# Designing a nanobody against a DUF6980 protein

The target is the DUF6980 domain-containing protein of Carbonactinospora thermoautotrophica: MSDQAGALPPVEAPQNHDQCCAQMAYAITADDLAFHYSARLREYGIDYKGGGSFQEIEYCPWCGKKLPPPLTEEWYDRVRELGFENPWLVEDDDLPEELRTDRWWKQAGL

The starting nanobody, numbered sequentially rather than by an antibody scheme, is: QVKLQESGGGLVQPGESLTLSCAVSVRFLSFSLMGWYRQAPGKQREMVASIFKRGSTEYLDSVKGRFTVSRDNTKNTVKLQMNSLKPEDTAIYYCNAAGRRDSGGYEYWGQGTQVTVSS

Predicted structure:
Amino acid sequence: MSDQAGALPPVEAPQNHDQCCAQMAYAITADDLAFHYSARLREYGIDYKGGGSFQEIEYCPWCGKKLPPPLTEEWYDRVRELGFENPWLVEDDDLPEELRTDRWWKQAGL
Amino acid sequence: QVKLQESGGGLVQPGESLTLSCAVSVRFLSFSLMGWYRQAPGKQREMVASIFKRGSTEYLDSVKGRFTVSRDNTKNTVKLQMNSLKPEDTAIYYCNAAGRRDSGGYEYWGQGTQVTVSS
Repeated sequence: MSDQAGALPPVEAPQNHDQCCAQMAYAITADDLAFHYSARLREYGIDYKGGGSFQEIEYCPWCGKKLPPPLTEEWYDRVRELGFENPWLVEDDDLPEELRTDRWWKQAGL
Repeated sequence: QVKLQESGGGLVQPGESLTLSCAVSVRFLSFSLMGWYRQAPGKQREMVASIFKRGSTEYLDSVKGRFTVSRDNTKNTVKLQMNSLKPEDTAIYYCNAAGRRDSGGYEYWGQGTQVTVSS
């Protein structure tokens, strides 16, 4: 990725994205960064090297905008409303497709 | 390795109070839900209290008004204030921390701390 002082985001970033900037749009799809993103939960963070969890971030490290709040509790509640006792461990094959992606919260206008 | 360590259990008389604390070995890890479960001999483990990172709580009906769960996200600790303890609160209390990534869910359990309320 090339970038110029005072320039718009690097030219190879996706142009049609829902993110705060092109660098974030790239980071959420990169498979070689220790960057945590969950579309279904709208969570942003830095992966913990020991595995399992991550450290949440509240601001984009590239453009400085405050990130939207996570929807983790709302997702959890929706999965529980389907009758699952432990939403964290529900297999994706047992979830409606919209709860596996950002579709459930985009459809709800969140 | 992420490890959860409970403290604060013990033997008390009915009506007394205890504060349980749980520390996570790595600070600043983001756990969506932390909380407390308990298991008495011969009984199934049950959720006692849980608290989301942003402060929403849930309680077992029999402890509402007596127990209060809180968390400190900076220290990555969760506490359970147990007031007006009754003999039926006797159990091993386990700290739990959980969350989900797109690749799947995860949770961690502590080893447990005994709470005994004598009659």

Every structure and outcome here is a computational prediction, not a laboratory measurement.

## The CDR3 and CDR2 contacts

The first design carries the binder mutation R101Y and wins on predicted affinity against the starting baseline. In CDR3, R101 forms a salt bridge with target D47. Tyrosine keeps that partner through a hydrogen bond and also packs against target H36, D47, S53 and F54. A broad ring with a polar tip seems to suit this surface better than a flexible, charged chain. R101Y enters the baseline.

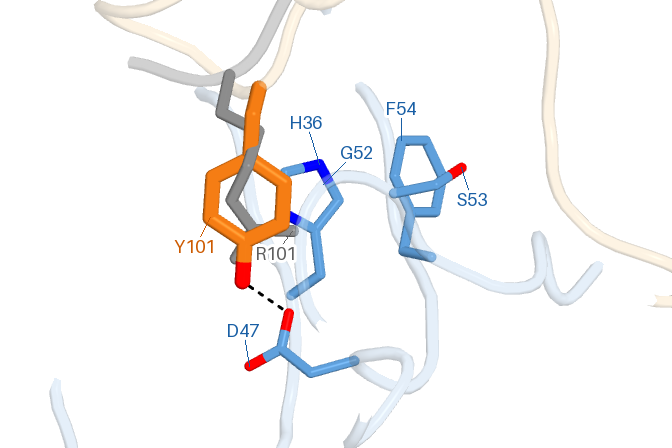
R101Y beside target H36, D47, G52, S53 and F54, with the old side chain gray, the new one orange and the target's residues blue. The close-ups each come from a single predicted structure, whose polar contacts are dashed; only those that persist from model to model count as bonds in the text.

With F52N, computed affinity turns out far lower than the baseline's. In CDR2, F52 lies against target E73, Y76 and W88, whereas asparagine reaches only E73. Binder L33, S56 and E58 also lose contacts with target Y76, E73 and R80, respectively. The phenyl ring probably both covers the aromatic patch and steadies its neighbors, and it stays.

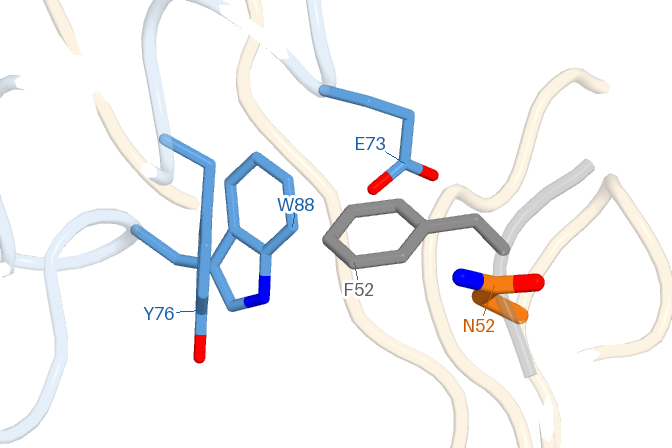
F52N beside target E73, Y76 and W88.

D102N renders the binder less sticky in the prediction. In CDR3, D102 hydrogen-bonds to target S38 and forms a salt bridge with target R40, while asparagine only grazes target H36 and R40. The amide is similar in size to the acid, which points to the lost charge as the cause.

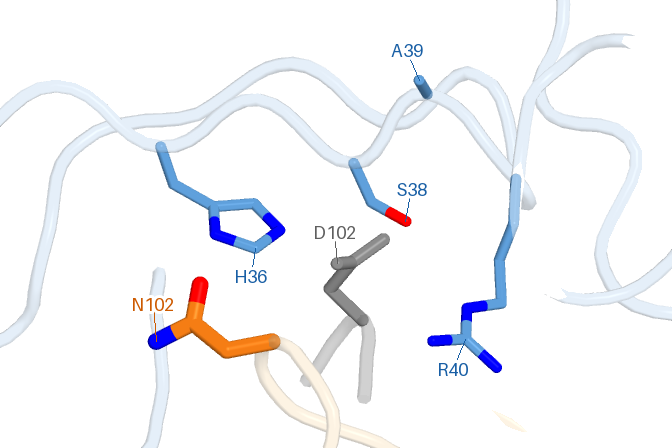
D102N beside target H36, S38, A39 and R40.

The D102S design is expected to bind more weakly than the baseline. Serine likewise gives up the bonds to target S38 and R40. A neutral hydroxyl apparently cannot replace the carboxylate in this setting, and D102 is retained.

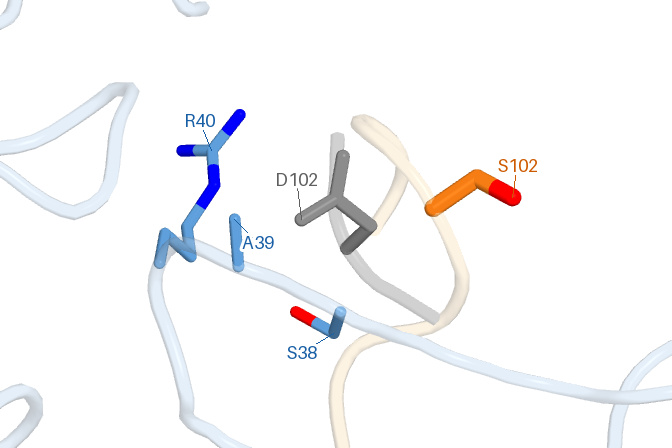
D102S beside target S38, A39 and R40.

## Around the target's E73 and W75

The affinity of S56R/R100M is estimated to be higher than the baseline's. Binder S56 hydrogen-bonds to target E73; arginine packs against E73 and forms salt bridges with it and target D77. Binder R100 has a salt bridge to target D92 and hydrogen bonds to the target backbone at P87, W88 and V90, but sits near the target's positive R40. Methionine gives up those bonds and rests against target R40, L41 and W75.

Elsewhere, binder E58 loses its salt bridge with target R80, and binder D102 leaves target S38. Better charge pairing at 56 and less repulsion at 100 may each contribute. Both mutations are carried forward.

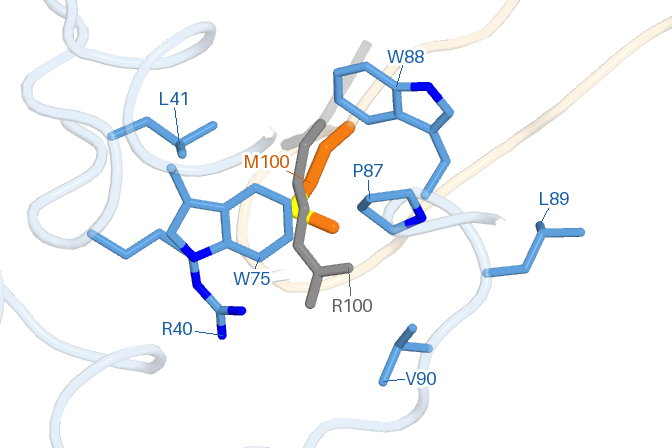
R100M among target R40, L41, W75, P87 and W88.

Against this new baseline, R56N loses heavily on predicted affinity. Asparagine still touches and hydrogen-bonds to target E73, but the salt bridges to E73 and D77 disappear. The return of binder E58's bridge to target R80 does not compensate. This isolated mutation suggests that the acidic face of the helix wants a long, positive side chain, so R56 stays.

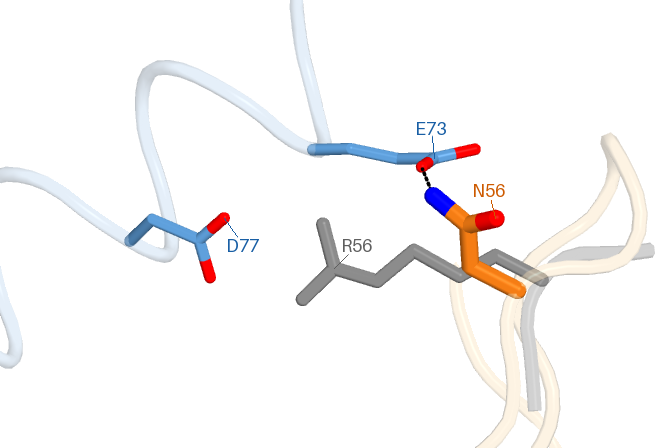
R56N beside target E73 and D77.

## The aromatic surfaces at the target's W88 and F54

Following F52V/Y101L, modelled affinity turns out much lower. In the baseline, binder F52 covers target E73, Y76 and W88, while binder Y101 lies across target H36, D47, G52, S53 and F54. The mutant cannot be placed reliably on the target, so it offers no contacts to interpret. Losing the rings is a plausible cause, but their shares cannot be separated.

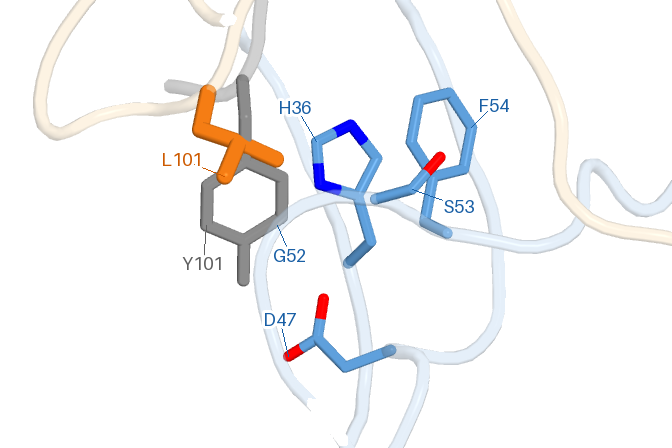
Y101L beside target H36, D47, G52, S53 and F54.

A98Y/S103K is predicted to make the binder less sticky. Like the alanine it replaces, Y98 touches target W88, and it adds a hydrogen bond to that residue's backbone. Binder position 103 only skims target R40 and D92 with either side chain. Meanwhile, CDR1 contacts rearrange, and binder L33 and R54 leave target Y76 and P70. Extra bulk may shift the binder enough to outweigh the new bond. Neither mutation is kept.

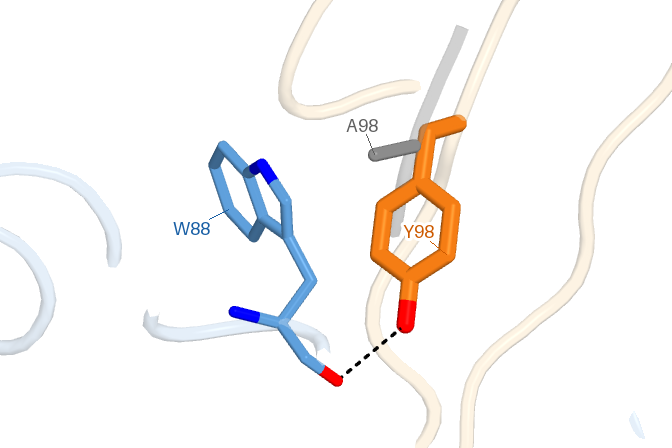
A98Y beside target W88.

F52W/Y106R is expected to show weaker binding than the baseline. Tryptophan keeps the partners of binder F52 and adds target T72. Binder Y106 brushes target G52, S53, W88 and L89, whereas arginine finds no lasting partner. Among other shifts, binder F28 leaves target Y48 and binder S30 loses its backbone hydrogen bond to target S53. Either mutation could be disturbing the fit, and both are dropped.

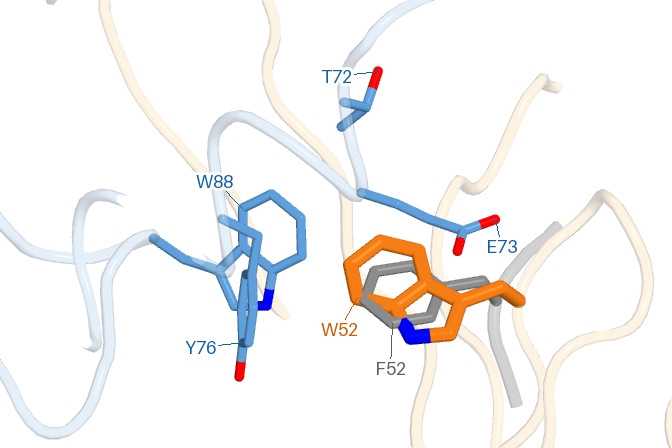
F52W beside target T72, E73, Y76 and W88.

For F28T/Y101T, estimated affinity is lower than the baseline's. In CDR1, threonine keeps a backbone hydrogen bond with target S53 but loses the packing of binder F28 against target Y48. In CDR3, T101 hardly reaches target G52, giving up the tyrosine's broad contact and its bond to target D47. Reduced packing is the likely cost, though this design cannot say at which site.

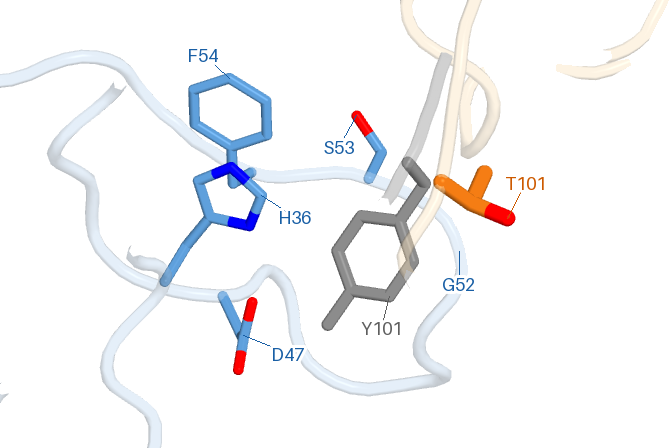
Y101T beside target H36, D47, G52, S53 and F54.

R56S/Y101R loses to the baseline by a wide margin on predicted affinity. Both positions revert to their starting residues. Binder S56 offers a hydrogen bond to target E73 in place of the salt bridges. Binder R101 pairs with target D47, touches target H36 and bonds to the backbone of target G52, but no longer covers target S53 and F54. The result agrees with the earlier single mutations at these positions.

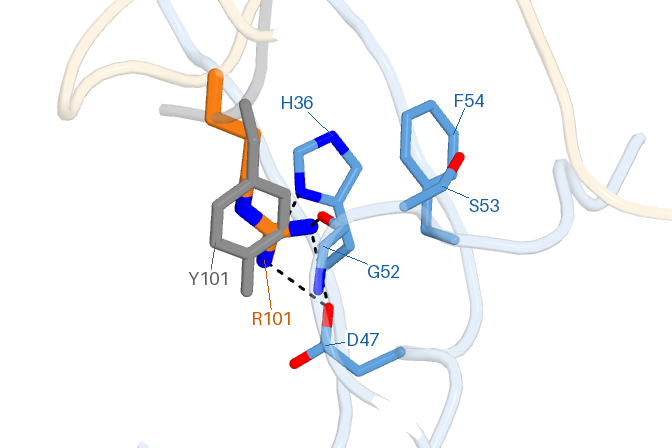
Y101R beside target H36, D47, G52, S53 and F54.

## The target's P70 and Y48 loops

With R54M, computed affinity comes out lower. Arginine and methionine both rest against target P70, but only arginine forms a salt bridge with target E73. Since the packing survives, the loss is probably electrostatic, and binder R54 remains.

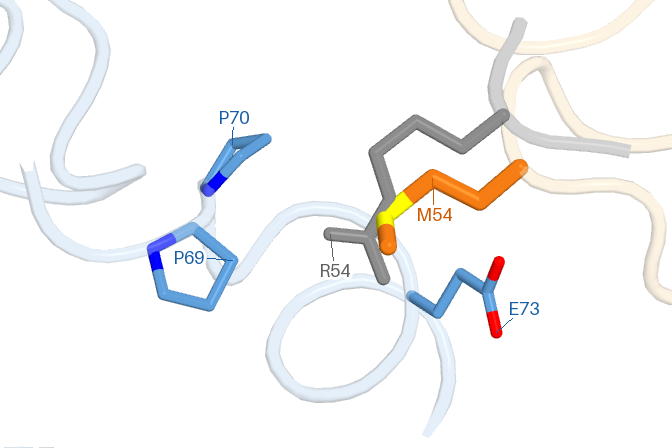
R54M beside target P69, P70 and E73.

F28S/L29M makes the binder stickier in the prediction. Binder S28 still contacts target Y48, although the backbone hydrogen bond from this position to target S53 is lost. Binder position 29 makes only glancing contact before and after. The visible gain is next door, where binder S30 adds hydrogen bonds to target S53 and the backbone of target F54. CDR1 may settle more comfortably, through either mutation or both. The pair joins the baseline.

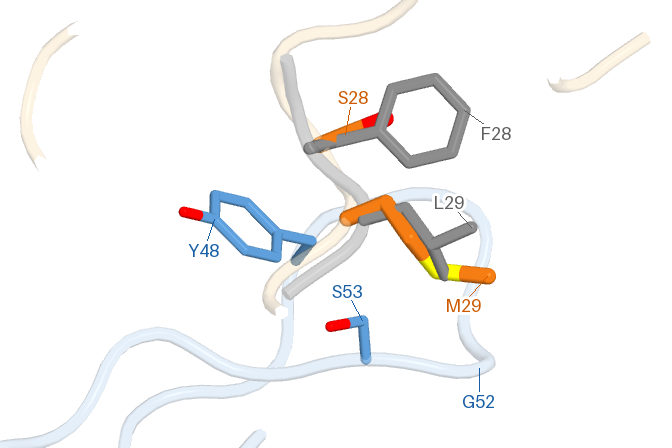
F28S/L29M beside target Y48, G52 and S53.

## Along CDR3 and across to CDR2

Y101S/D102T is expected to bind more weakly than the updated baseline. Serine loses the tyrosine's packing and its bond to target D47, barely reaching target G52. Binder D102 by now only brushes target H36 and R40, and threonine just brushes H36. The new hydrogen bonds from binder S30 also vanish. The contacts change more at 101 than at 102, but neither mutation is isolated.

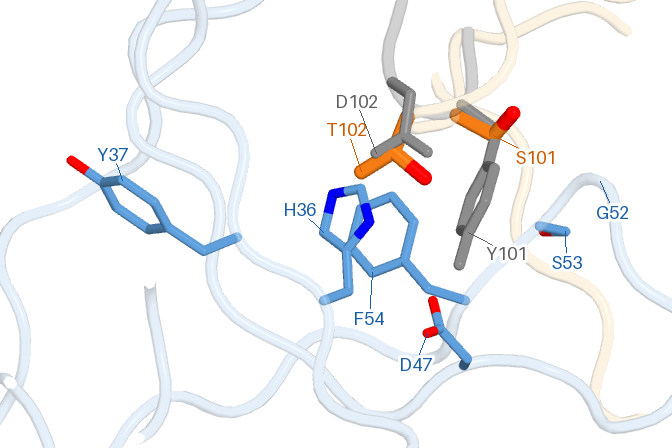
Y101S/D102T beside target H36, Y37, D47, G52, S53 and F54.

The affinity of Y101R/E107R is estimated to be far below the baseline's. Binder R101 bonds to target H36 and D47 but leaves the target's G52 to F54 stretch. Binder R107 still lies against target L89, without the glutamate's hydrogen bond to target N86. Farther away, binder S30 loses hydrogen bonds, binder F52 leaves target W88, and binder E58 approaches the like-charged target D77. This disruption seems to outweigh the contacts gained by binder M29 and D102.

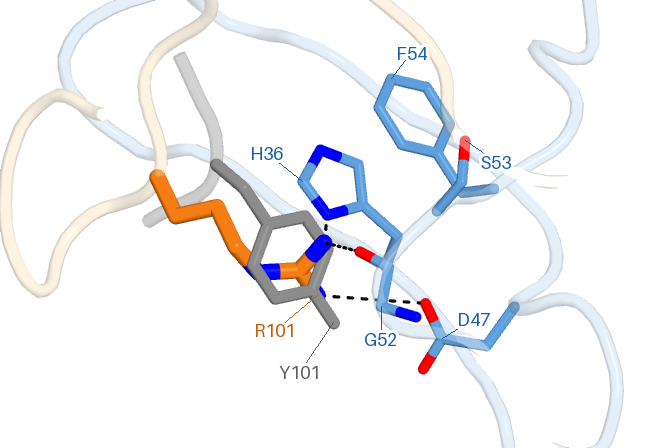
Y101R beside target H36, D47, G52, S53 and F54.

F52I/G99M loses heavily to the baseline on predicted affinity. Isoleucine removes the ring that meets target Y76 and W88, and methionine adds bulk where binder G99 just grazes W88. No dependable binding arrangement emerges, so lost packing and crowding remain conjectures.

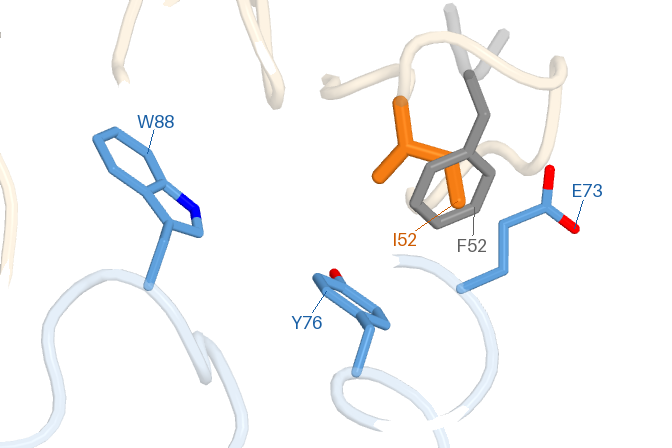
F52I beside target E73, Y76 and W88.

After M100L, modelled affinity is essentially unchanged. Both side chains pack against target L41 and W75, and leucine also touches target W88 without evident benefit. The site appears to accept either medium-sized hydrophobic residue. The baseline keeps M100.

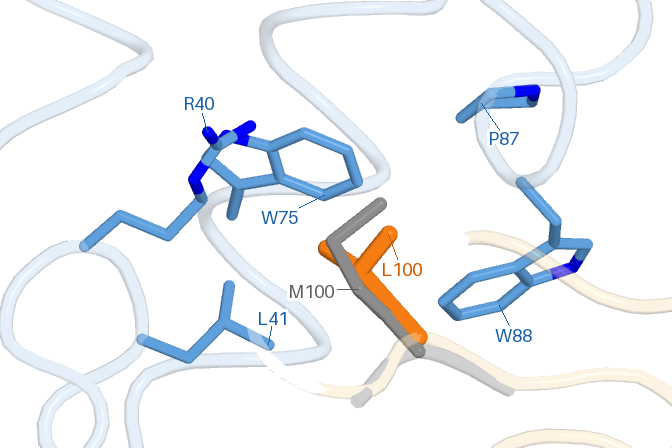
M100L among target R40, L41, W75, P87 and W88.

R56M/G105V is predicted to leave the binder much less sticky. Methionine cannot form the salt bridges that binder R56 makes with target E73 and D77. Valine adds a branched side chain where binder G105 skims target W88 and L89, which might strain the loop. The modelled complex is too uncertain to test either explanation, and neither mutation is kept.

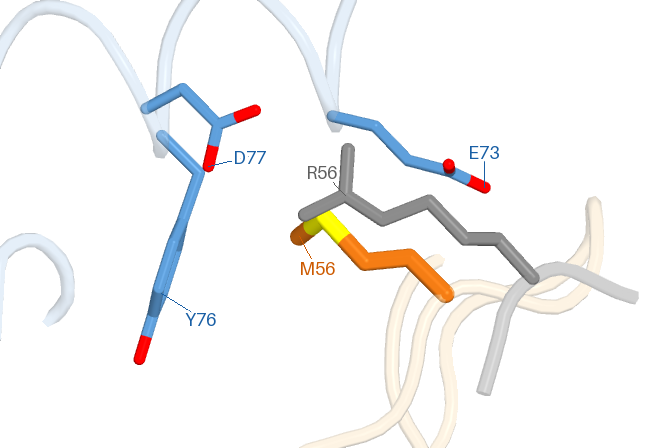
R56M beside target E73, Y76 and D77.

## The interface as a whole

The best design combines F28S/L29M/S56R/R100M/Y101, the tyrosine coming from R101Y. It is predicted to bind far better than the starting nanobody, and its interface is modelled with confidence.

Its sequence is: QVKLQESGGGLVQPGESLTLSCAVSVRSMSFSLMGWYRQAPGKQREMVASIFKRGRTEYLDSVKGRFTVSRDNTKNTVKLQMNSLKPEDTAIYYCNAAGMYDSGGYEYWGQGTQVTVSS

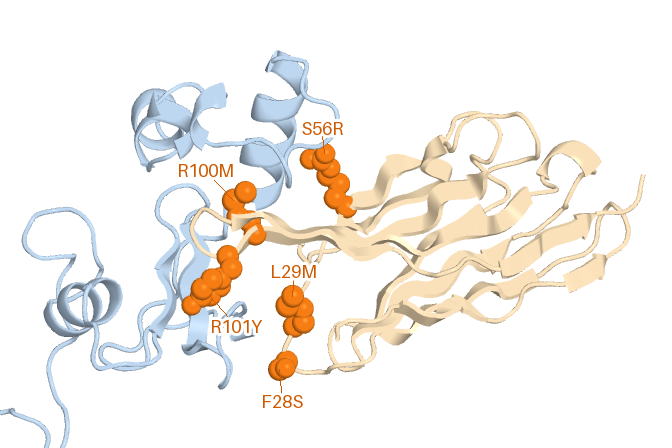
The whole final complex, with the target pale blue, the binder pale orange and the side chains that differ from the start as orange spheres.

The predictions favor a binder anchored at positions 52, 56 and 101. Phenylalanine at 52 covers target Y76 and W88, arginine at 56 pairs with target E73 and D77, and tyrosine at 101 spans target H36 and F54 while hydrogen-bonding to target D47. In support, they favor arginine at binder position 54, methionine or leucine at 100 against target L41 and W75, and a CDR1 that lets binder S30 bond to target S53 and F54. Aspartate is preferred at binder position 102, at least while it reaches target S38 and R40.

The predictions argue against removing the rings at binder positions 52 and 101, or the positive charges at 54 and 56. Designs with larger side chains at 52, 98, 99 or 105 also fare worse, although each carries a second mutation, so added bulk near target W88 is a more tentative thing to avoid.